# A nanobody against a transcriptional repressor

A cysteine flanked by two glutamates is the most distinctive residue of this binding site. It belongs to a transcriptional repressor from unclassified Candidatus Marinamargulisbacteria, possibly represented here by just one domain.

Target sequence: MKTFKRRTVISDKVMELLSNSKKPISILQLLSKLKAKKLEPNKSTVYRIIEKLKEKKMVNELVFRNGIAYYELLSNHHHHHFFCNECEFVFCMDTCHLEKNKINVNNMLPNNQFKVFDHDFNLYGTCDNCLKKDKS

Starting nanobody: EVQLVESGGGLVQPGGSLRLSCTASGMISDIYRMGWYRQAPGNQRELAATISSDGSTRYADSVKGRFTISRDKNTVYLQMNSLKPEDTAVYYCHLILLDDYRPNPAYWGQGTQVTVSS

Predicted starting complex, target first:
Amino acid sequence: MKTFKRRTVISDKVMELLSNSKKPISILQLLSKLKAKKLEPNKSTVYRIIEKLKEKKMVNELVFRNGIAYYELLSNHHHHHFFCNECEFVFCMDTCHLEKNKINVNNMLPNNQFKVFDHDFNLYGTCDNCLKKDKS
Amino acid sequence: EVQLVESGGGLVQPGGSLRLSCTASGMISDIYRMGWYRQAPGNQRELAATISSDGSTRYADSVKGRFTISRDKNTVYLQMNSLKPEDTAVYYCHLILLDDYRPNPAYWGQGTQVTVSS
Repeated sequence: MKTFKRRTVISDKVMELLSNSKKPISILQLLSKLKAKKLEPNKSTVYRIIEKLKEKKMVNELVFRNGIAYYELLSNHHHHHFFCNECEFVFCMDTCHLEKNKINVNNMLPNNQFKVFDHDFNLYGTCDNCLKKDKS
Repeated sequence: EVQLVESGGGLVQPGGSLRLSCTASGMISDIYRMGWYRQAPGNQRELAATISSDGSTRYADSVKGRFTISRDKNTVYLQMNSLKPEDTAVYYCHLILLDDYRPNPAYWGQGTQVTVSS
């Protein structure tokens, strides 16, 4: 007889939260969402689940200039991010602008002995809501 | 309505110490990030130190080892030791509520002057 493990329940809920999220989410936000679902794992449990998902190539880890890691499910398509420096709002841009504009990154390198596997592209600024609040 | 109340600035000689405090009233979120940004004349506002609701901290490289951020409930403290003239700036308390709002609510204090001069 198999005993149902609490870590398996937490792991499944983390995957559900990541798959339903429209934006990358931090460990702090994951813990808050789990608490709202009446699951209160300690922080180290959530860290271990995330590390295992990274090892399995199921989640993407994003670190912005605030120094905090955010997580999203690894996607079939590459996309870019905007980060608000004032409120830390993250907007996911739904395409790779290098590919869409047919930019050949290999031509940017000194010779053909380089091999490009991936890139990151982040915009940093102030979101529309924070710009409006500057008037108050 | 969230309000930030700052205190603790002033004039100090190089090598001296100051302690800033900031109390957030009316806060309705269990998850947040709070801390200080600073702005010297002619410069952009820059991070000095932050603390998240889970206790994790982050410091700018220019203050690491000299400044210590801590919190007690809804009050955040910045202990500033070994102050240098380069630390002279207006220090602004900053709060981000990390709910599922889009965008996250963010608040700034009125600012407190810190002056380090011989």

All structures and binding outcomes here come from computer prediction, not measurement. Numbering runs sequentially along each chain, without an antibody scheme. Residues belong to the nanobody unless identified as the target's.

## Across the three binding loops

Does I31N/R33W/S52I/H94R carry a binding penalty? Yes, a large one is predicted against the starting design, and the mutant finds no reliable pose. Originally, I31 rests on target L28, Q29 and S32, R33 forms a salt bridge with target E88, S52 grazes target L28, and H94 hydrogen-bonds to the backbone of target E86. Losing the hydrophobic contact or the charge pair could hurt, but the swaps cannot be separated.

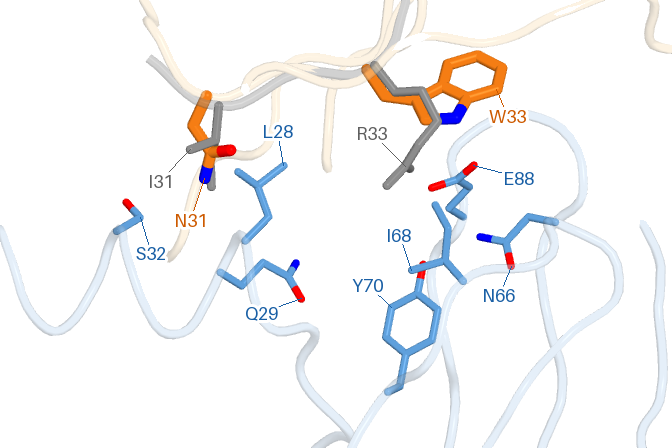
I31N/R33W laid onto the earlier pose near target L28, Q29, S32 and E88, with old side chains gray, new ones orange and target residues blue. The close-ups each come from a single predicted structure, whose polar contacts are dashed; some don't hold up in repeat predictions, and the text doesn't count them.

Is a colleague justified in expecting S56T/R58I/R102N/A106G to bind more poorly than the starting design? No, it is predicted to bind more strongly and becomes the best design so far. In CDR2, T56 adds a hydrogen bond to target K43, while I58 trades arginine's bonds to the backbone of target R65 and N66 for packing against target G67 and I68. Framework Q44 picks up a bond to target R65.

In CDR3, G106 keeps its backbone bond to target K133 but no longer packs against target C87. Position 102 lets go of target F89, and P103 also loses contacts. The CDR2 gains may outweigh these losses, though no swap is tested alone.

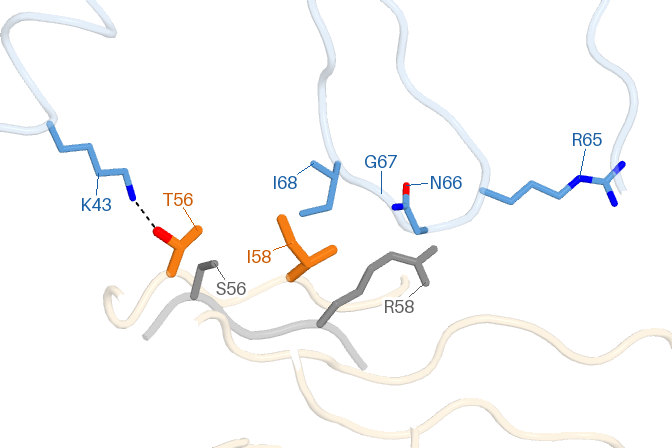
R58I/S56T beside target K43, R65, N66, G67 and I68.

Would D54G bind better or worse than the best design so far? Much worse, by prediction, with no dependable pose. D54 in CDR2 lies against target L28 and forms a salt bridge with target K43. Glycine can do neither and also loosens the backbone, so this single swap suggests that the aspartate is an anchor.

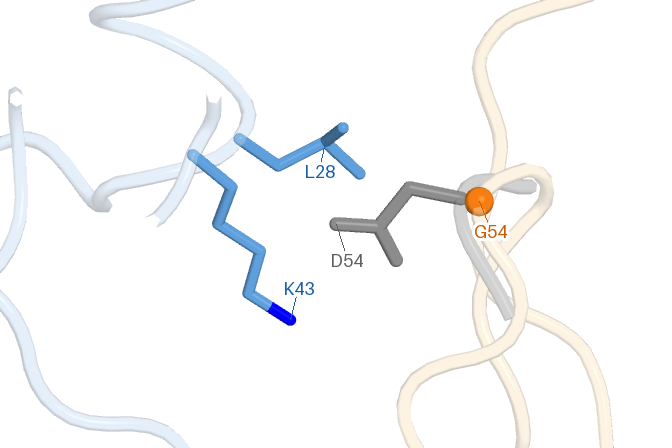
D54G laid onto the earlier pose near target L28 and K43.

What does S29D/S52T/I58K/P105G do to complex formation? It is predicted to disfavour it strongly, leaving the pose unresolved. S29 has no lasting contact and S52 very little, whereas I58 packs against target G67 and I68, and P105 against target C87. Lysine may suit the nonpolar contact poorly, although arginine is accommodated there in the starting design, so charge alone is an incomplete explanation.

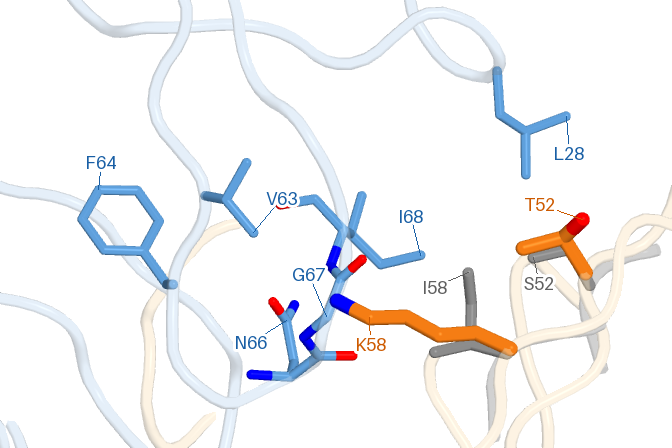
I58K/S52T laid onto the earlier pose near target L28, N66, G67 and I68.

Is complex formation favoured or disfavoured by S52W/I58H/I96H/P105S? The prediction is heavily disfavoured, with no trustworthy pose. Polar residues replace I58 beside target I68, I96 against target C87 and E88, and P105 against target C87, while a large ring replaces little S52. Lost packing and crowding are both plausible causes.

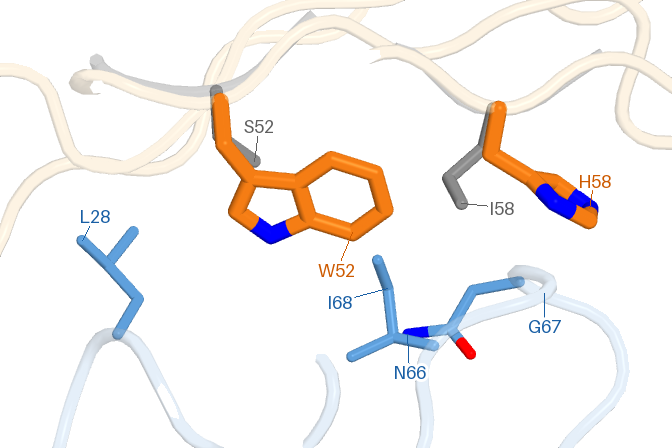
I58H/S52W laid onto the earlier pose near target L28, G67 and I68.

## Around the target's cysteine loop

Would P105K lose grip on the target? No, its predicted grip tightens, and it becomes the best design so far. Lysine only brushes target C87, where proline packed, but neighbouring N104 now packs against that cysteine and hydrogen-bonds to the backbones of target C87 and E88. The benefit seems indirect: this swap may let CDR3 settle differently against the target.

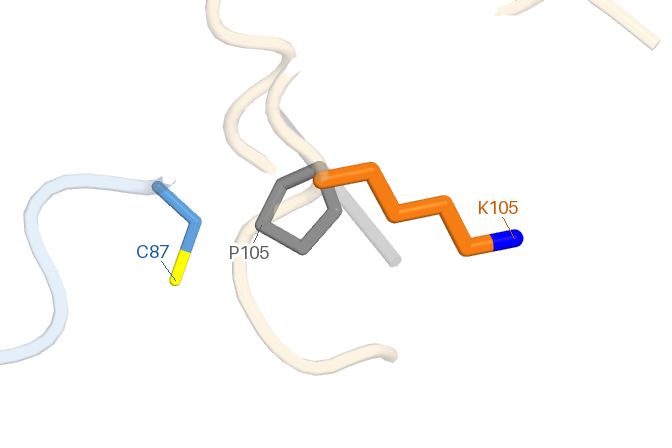
P105K next to target C87.

Is there a binding penalty from D30P/I58K/G106F? Yes, a severe one is computed, and no pose is convincing. D30 has no lasting contact, but proline could distort CDR1. Lysine again displaces I58, and phenylalanine adds bulk where G106 bonds to target K133 through its backbone. Any of the three could be responsible.

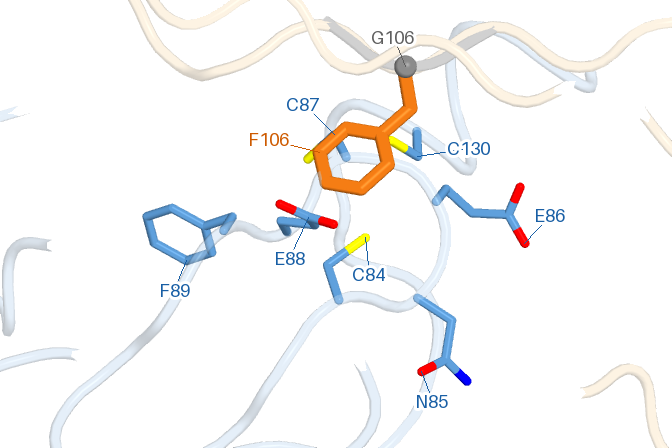
G106F laid onto the earlier pose near target E86, C87, E88 and F89.

Does S29T/Y32F/H94K bind more poorly, as a colleague suspects? No, stronger binding is predicted, making it the best design so far. K94 keeps histidine's hydrogen bond to the backbone of target E86 and adds packing and a salt bridge, a natural match for that acid. In CDR1, T29 still has no lasting contact, and F32 skims target L28 just as tyrosine did. Elsewhere, R33 gains packing against target E88, while N104 loses its bond to that residue's backbone.

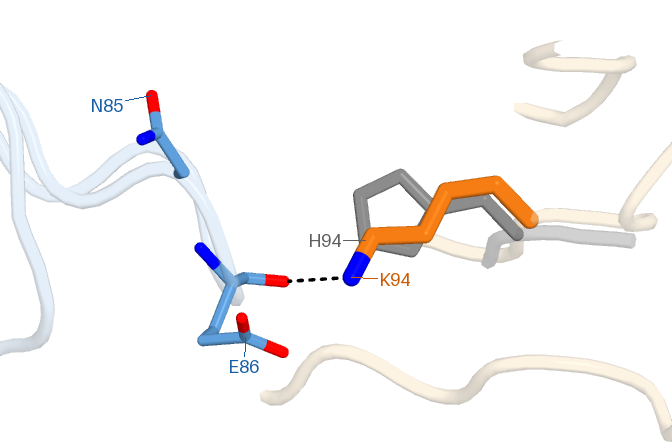
H94K beside target N85 and E86.

Would K94S bind better or worse? Neither: predicted binding is about the same, and K94 is kept. Serine gives up all of lysine's contacts with target E86, so that salt bridge appears dispensable, perhaps because water competes for the charges. It would therefore be unsafe to credit the previous gain to the bridge.

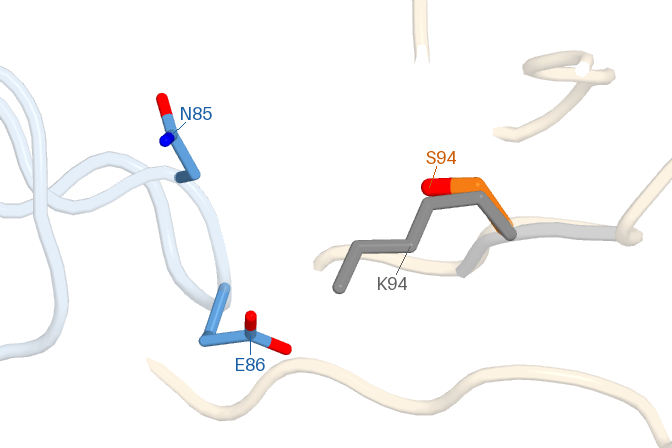
K94S beside target N85 and E86.

## Along the target's helices

What is the effect of S53W/D54E/T56I on complex formation? It is predicted to be strongly disfavoured, without a reliable pose. Both partners of target K43 change: glutamate keeps the charge of D54 but reaches farther, and isoleucine lacks the hydroxyl of T56. Tryptophan also adds bulk where S53 grazes target L28. The fit here may depend on size as well as charge.

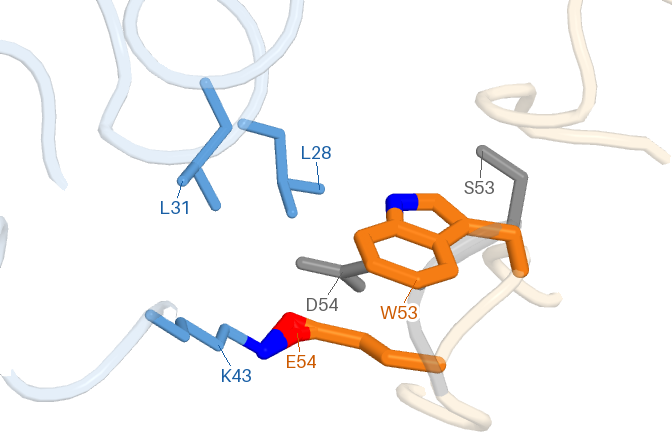
D54E/S53W near target L28, L31 and K43.

Does S53T/D54E/D100N/Y107A favour or disfavour the complex? It sharply disfavours it in the prediction, and the pose is uncertain. Besides the two CDR2 swaps, it neutralises the salt bridge from D100 to target K33 and removes the ring that Y107 lays against target K133. D54E recurs, but its own share of the loss remains unknown.

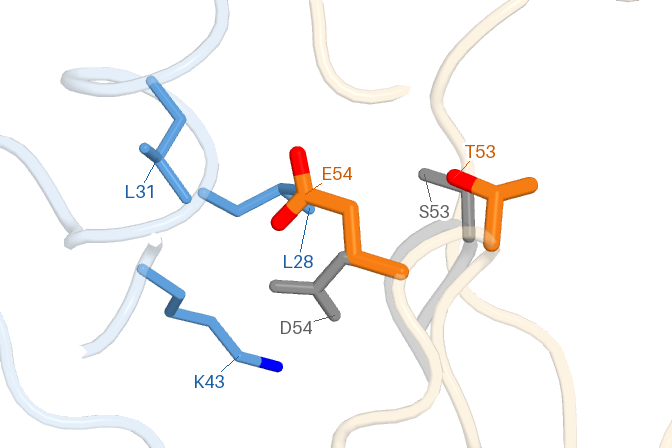
D54E/S53T laid onto the earlier pose near target L28, L31 and K43.

Would S52G/L98N/D100E/P103G lose its grip? Yes, the modelled grip loosens greatly, and no firm pose emerges. S52 and L98 only skim the target around its L28, but D100 pairs with target K33 and P103 rests on target N129. A longer acid may misplace that pairing, and two new glycines may leave the loops too flexible.

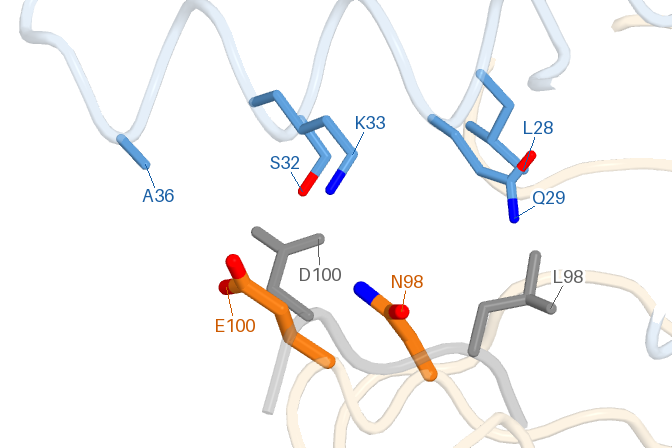
D100E/L98N laid onto the earlier pose near target L28, Q29, S32 and K33.

Any binding penalty from I31D/T56V/G106V/Y107F? Yes, a heavy one is predicted, with no credible pose. Aspartate puts a charge where I31 packs against target L28 and S32, and V56 cannot hydrogen-bond to target K43. In CDR3, V106 adds bulk near target C87, while F107 keeps the ring that faced target K133. The first two swaps offer the clearest chemical explanations, though neither is isolated.

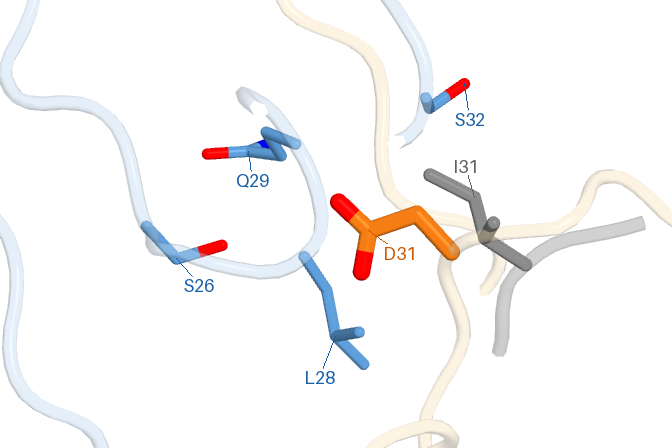
I31D near target S26, L28, Q29 and S32.

A colleague thinks S53G binds more poorly than the best design so far; does the prediction agree? Yes, it predicts far poorer binding and no settled pose. S53 makes only glancing contact with target L28, so its contacts do not explain the loss. Serine may help hold the CDR2 shape that presents D54.

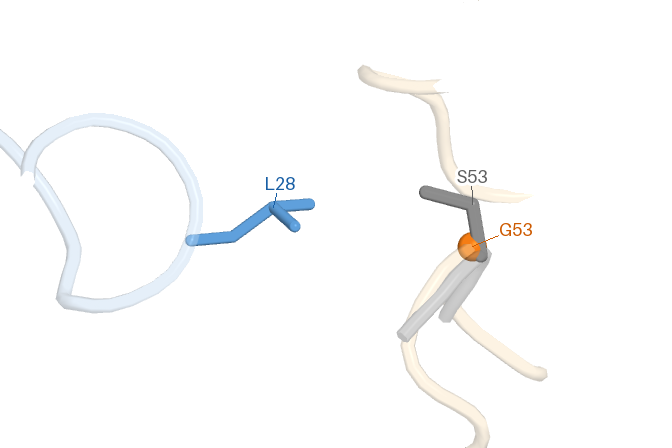
S53G next to target L28.

Would S52Y/D54R/T56L/L98Y bind better or worse? Far worse is the prediction, with the pose undetermined. Arginine would face target K43 with a like charge, and leucine cannot supply the hydrogen bond of T56. The two tyrosines may also crowd target L28, which S52 and L98 only brush.

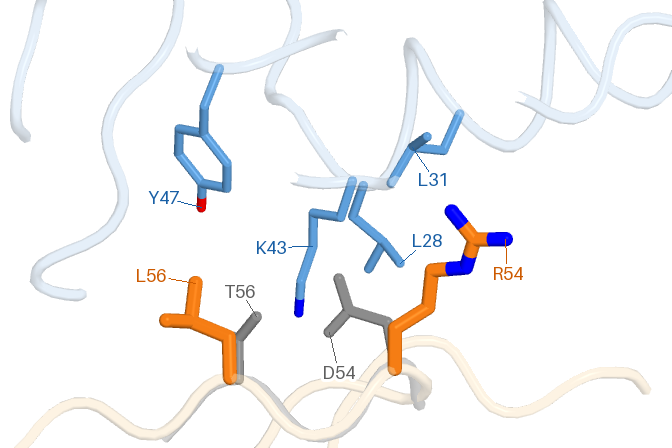
D54R/T56L laid onto the earlier pose near target L28, L31, K43 and Y47.

How does I31E/R33F/L98Y affect complex formation? It is predicted to hinder it greatly, leaving no reliable pose. Glutamate brings charge to the contact between I31 and target L28, phenylalanine cannot replace the salt bridge from R33 to target E88, and tyrosine enlarges L98 beside target Q29. This resembles the first mutant, which also makes position 31 polar and position 33 aromatic.

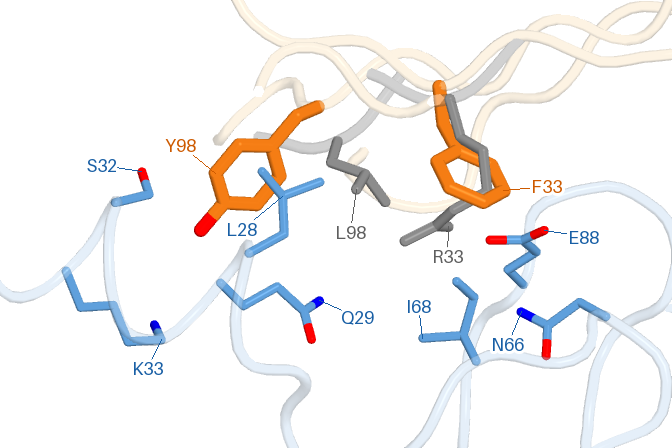
R33F/L98Y laid onto the earlier pose near target L28, Q29, I68 and E88.

## The whole interface

The best design overall carries S29T/Y32F/S56T/R58I/H94K/R102N/P105K/A106G. Its predicted binding is far better than that of the starting nanobody, with moderate confidence in the modelled interface.

Final nanobody: EVQLVESGGGLVQPGGSLRLSCTASGMITDIFRMGWYRQAPGNQRELAATISSDGTTIYADSVKGRFTISRDKNTVYLQMNSLKPEDTAVYYCKLILLDDYNPNKGYWGQGTQVTVSS

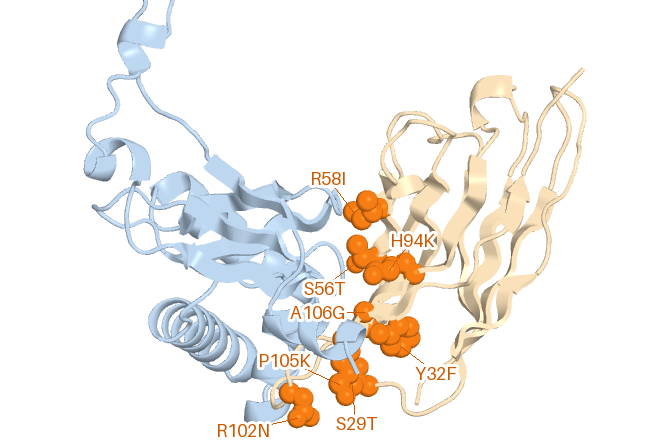
The final complex, with the target pale blue, the nanobody pale orange and side chains that differ from the start as orange spheres.

The predictions favour aspartate at 54, facing target K43, and serine beside it at 53; glycine alone at either position is very costly. They also favour lysine over proline at 105, apparently helping N104 meet the backbone of target C87. Position 94 accepts lysine or serine.

Other preferences rest on combined swaps and are less certain. They point to a hydroxyl at 56 for target K43, a positive charge at 33 for target E88, and a short acid at 100 for target K33. Hydrophobic side chains suit 31, 58 and 96, against target L28, I68 and C87 respectively, with P103 on target N129 and Y107 on target K133. On the same evidence, the predictions favour avoiding polar residues at 31, aromatics at 33, longer side chains at 54, and bulk at 52 or 106.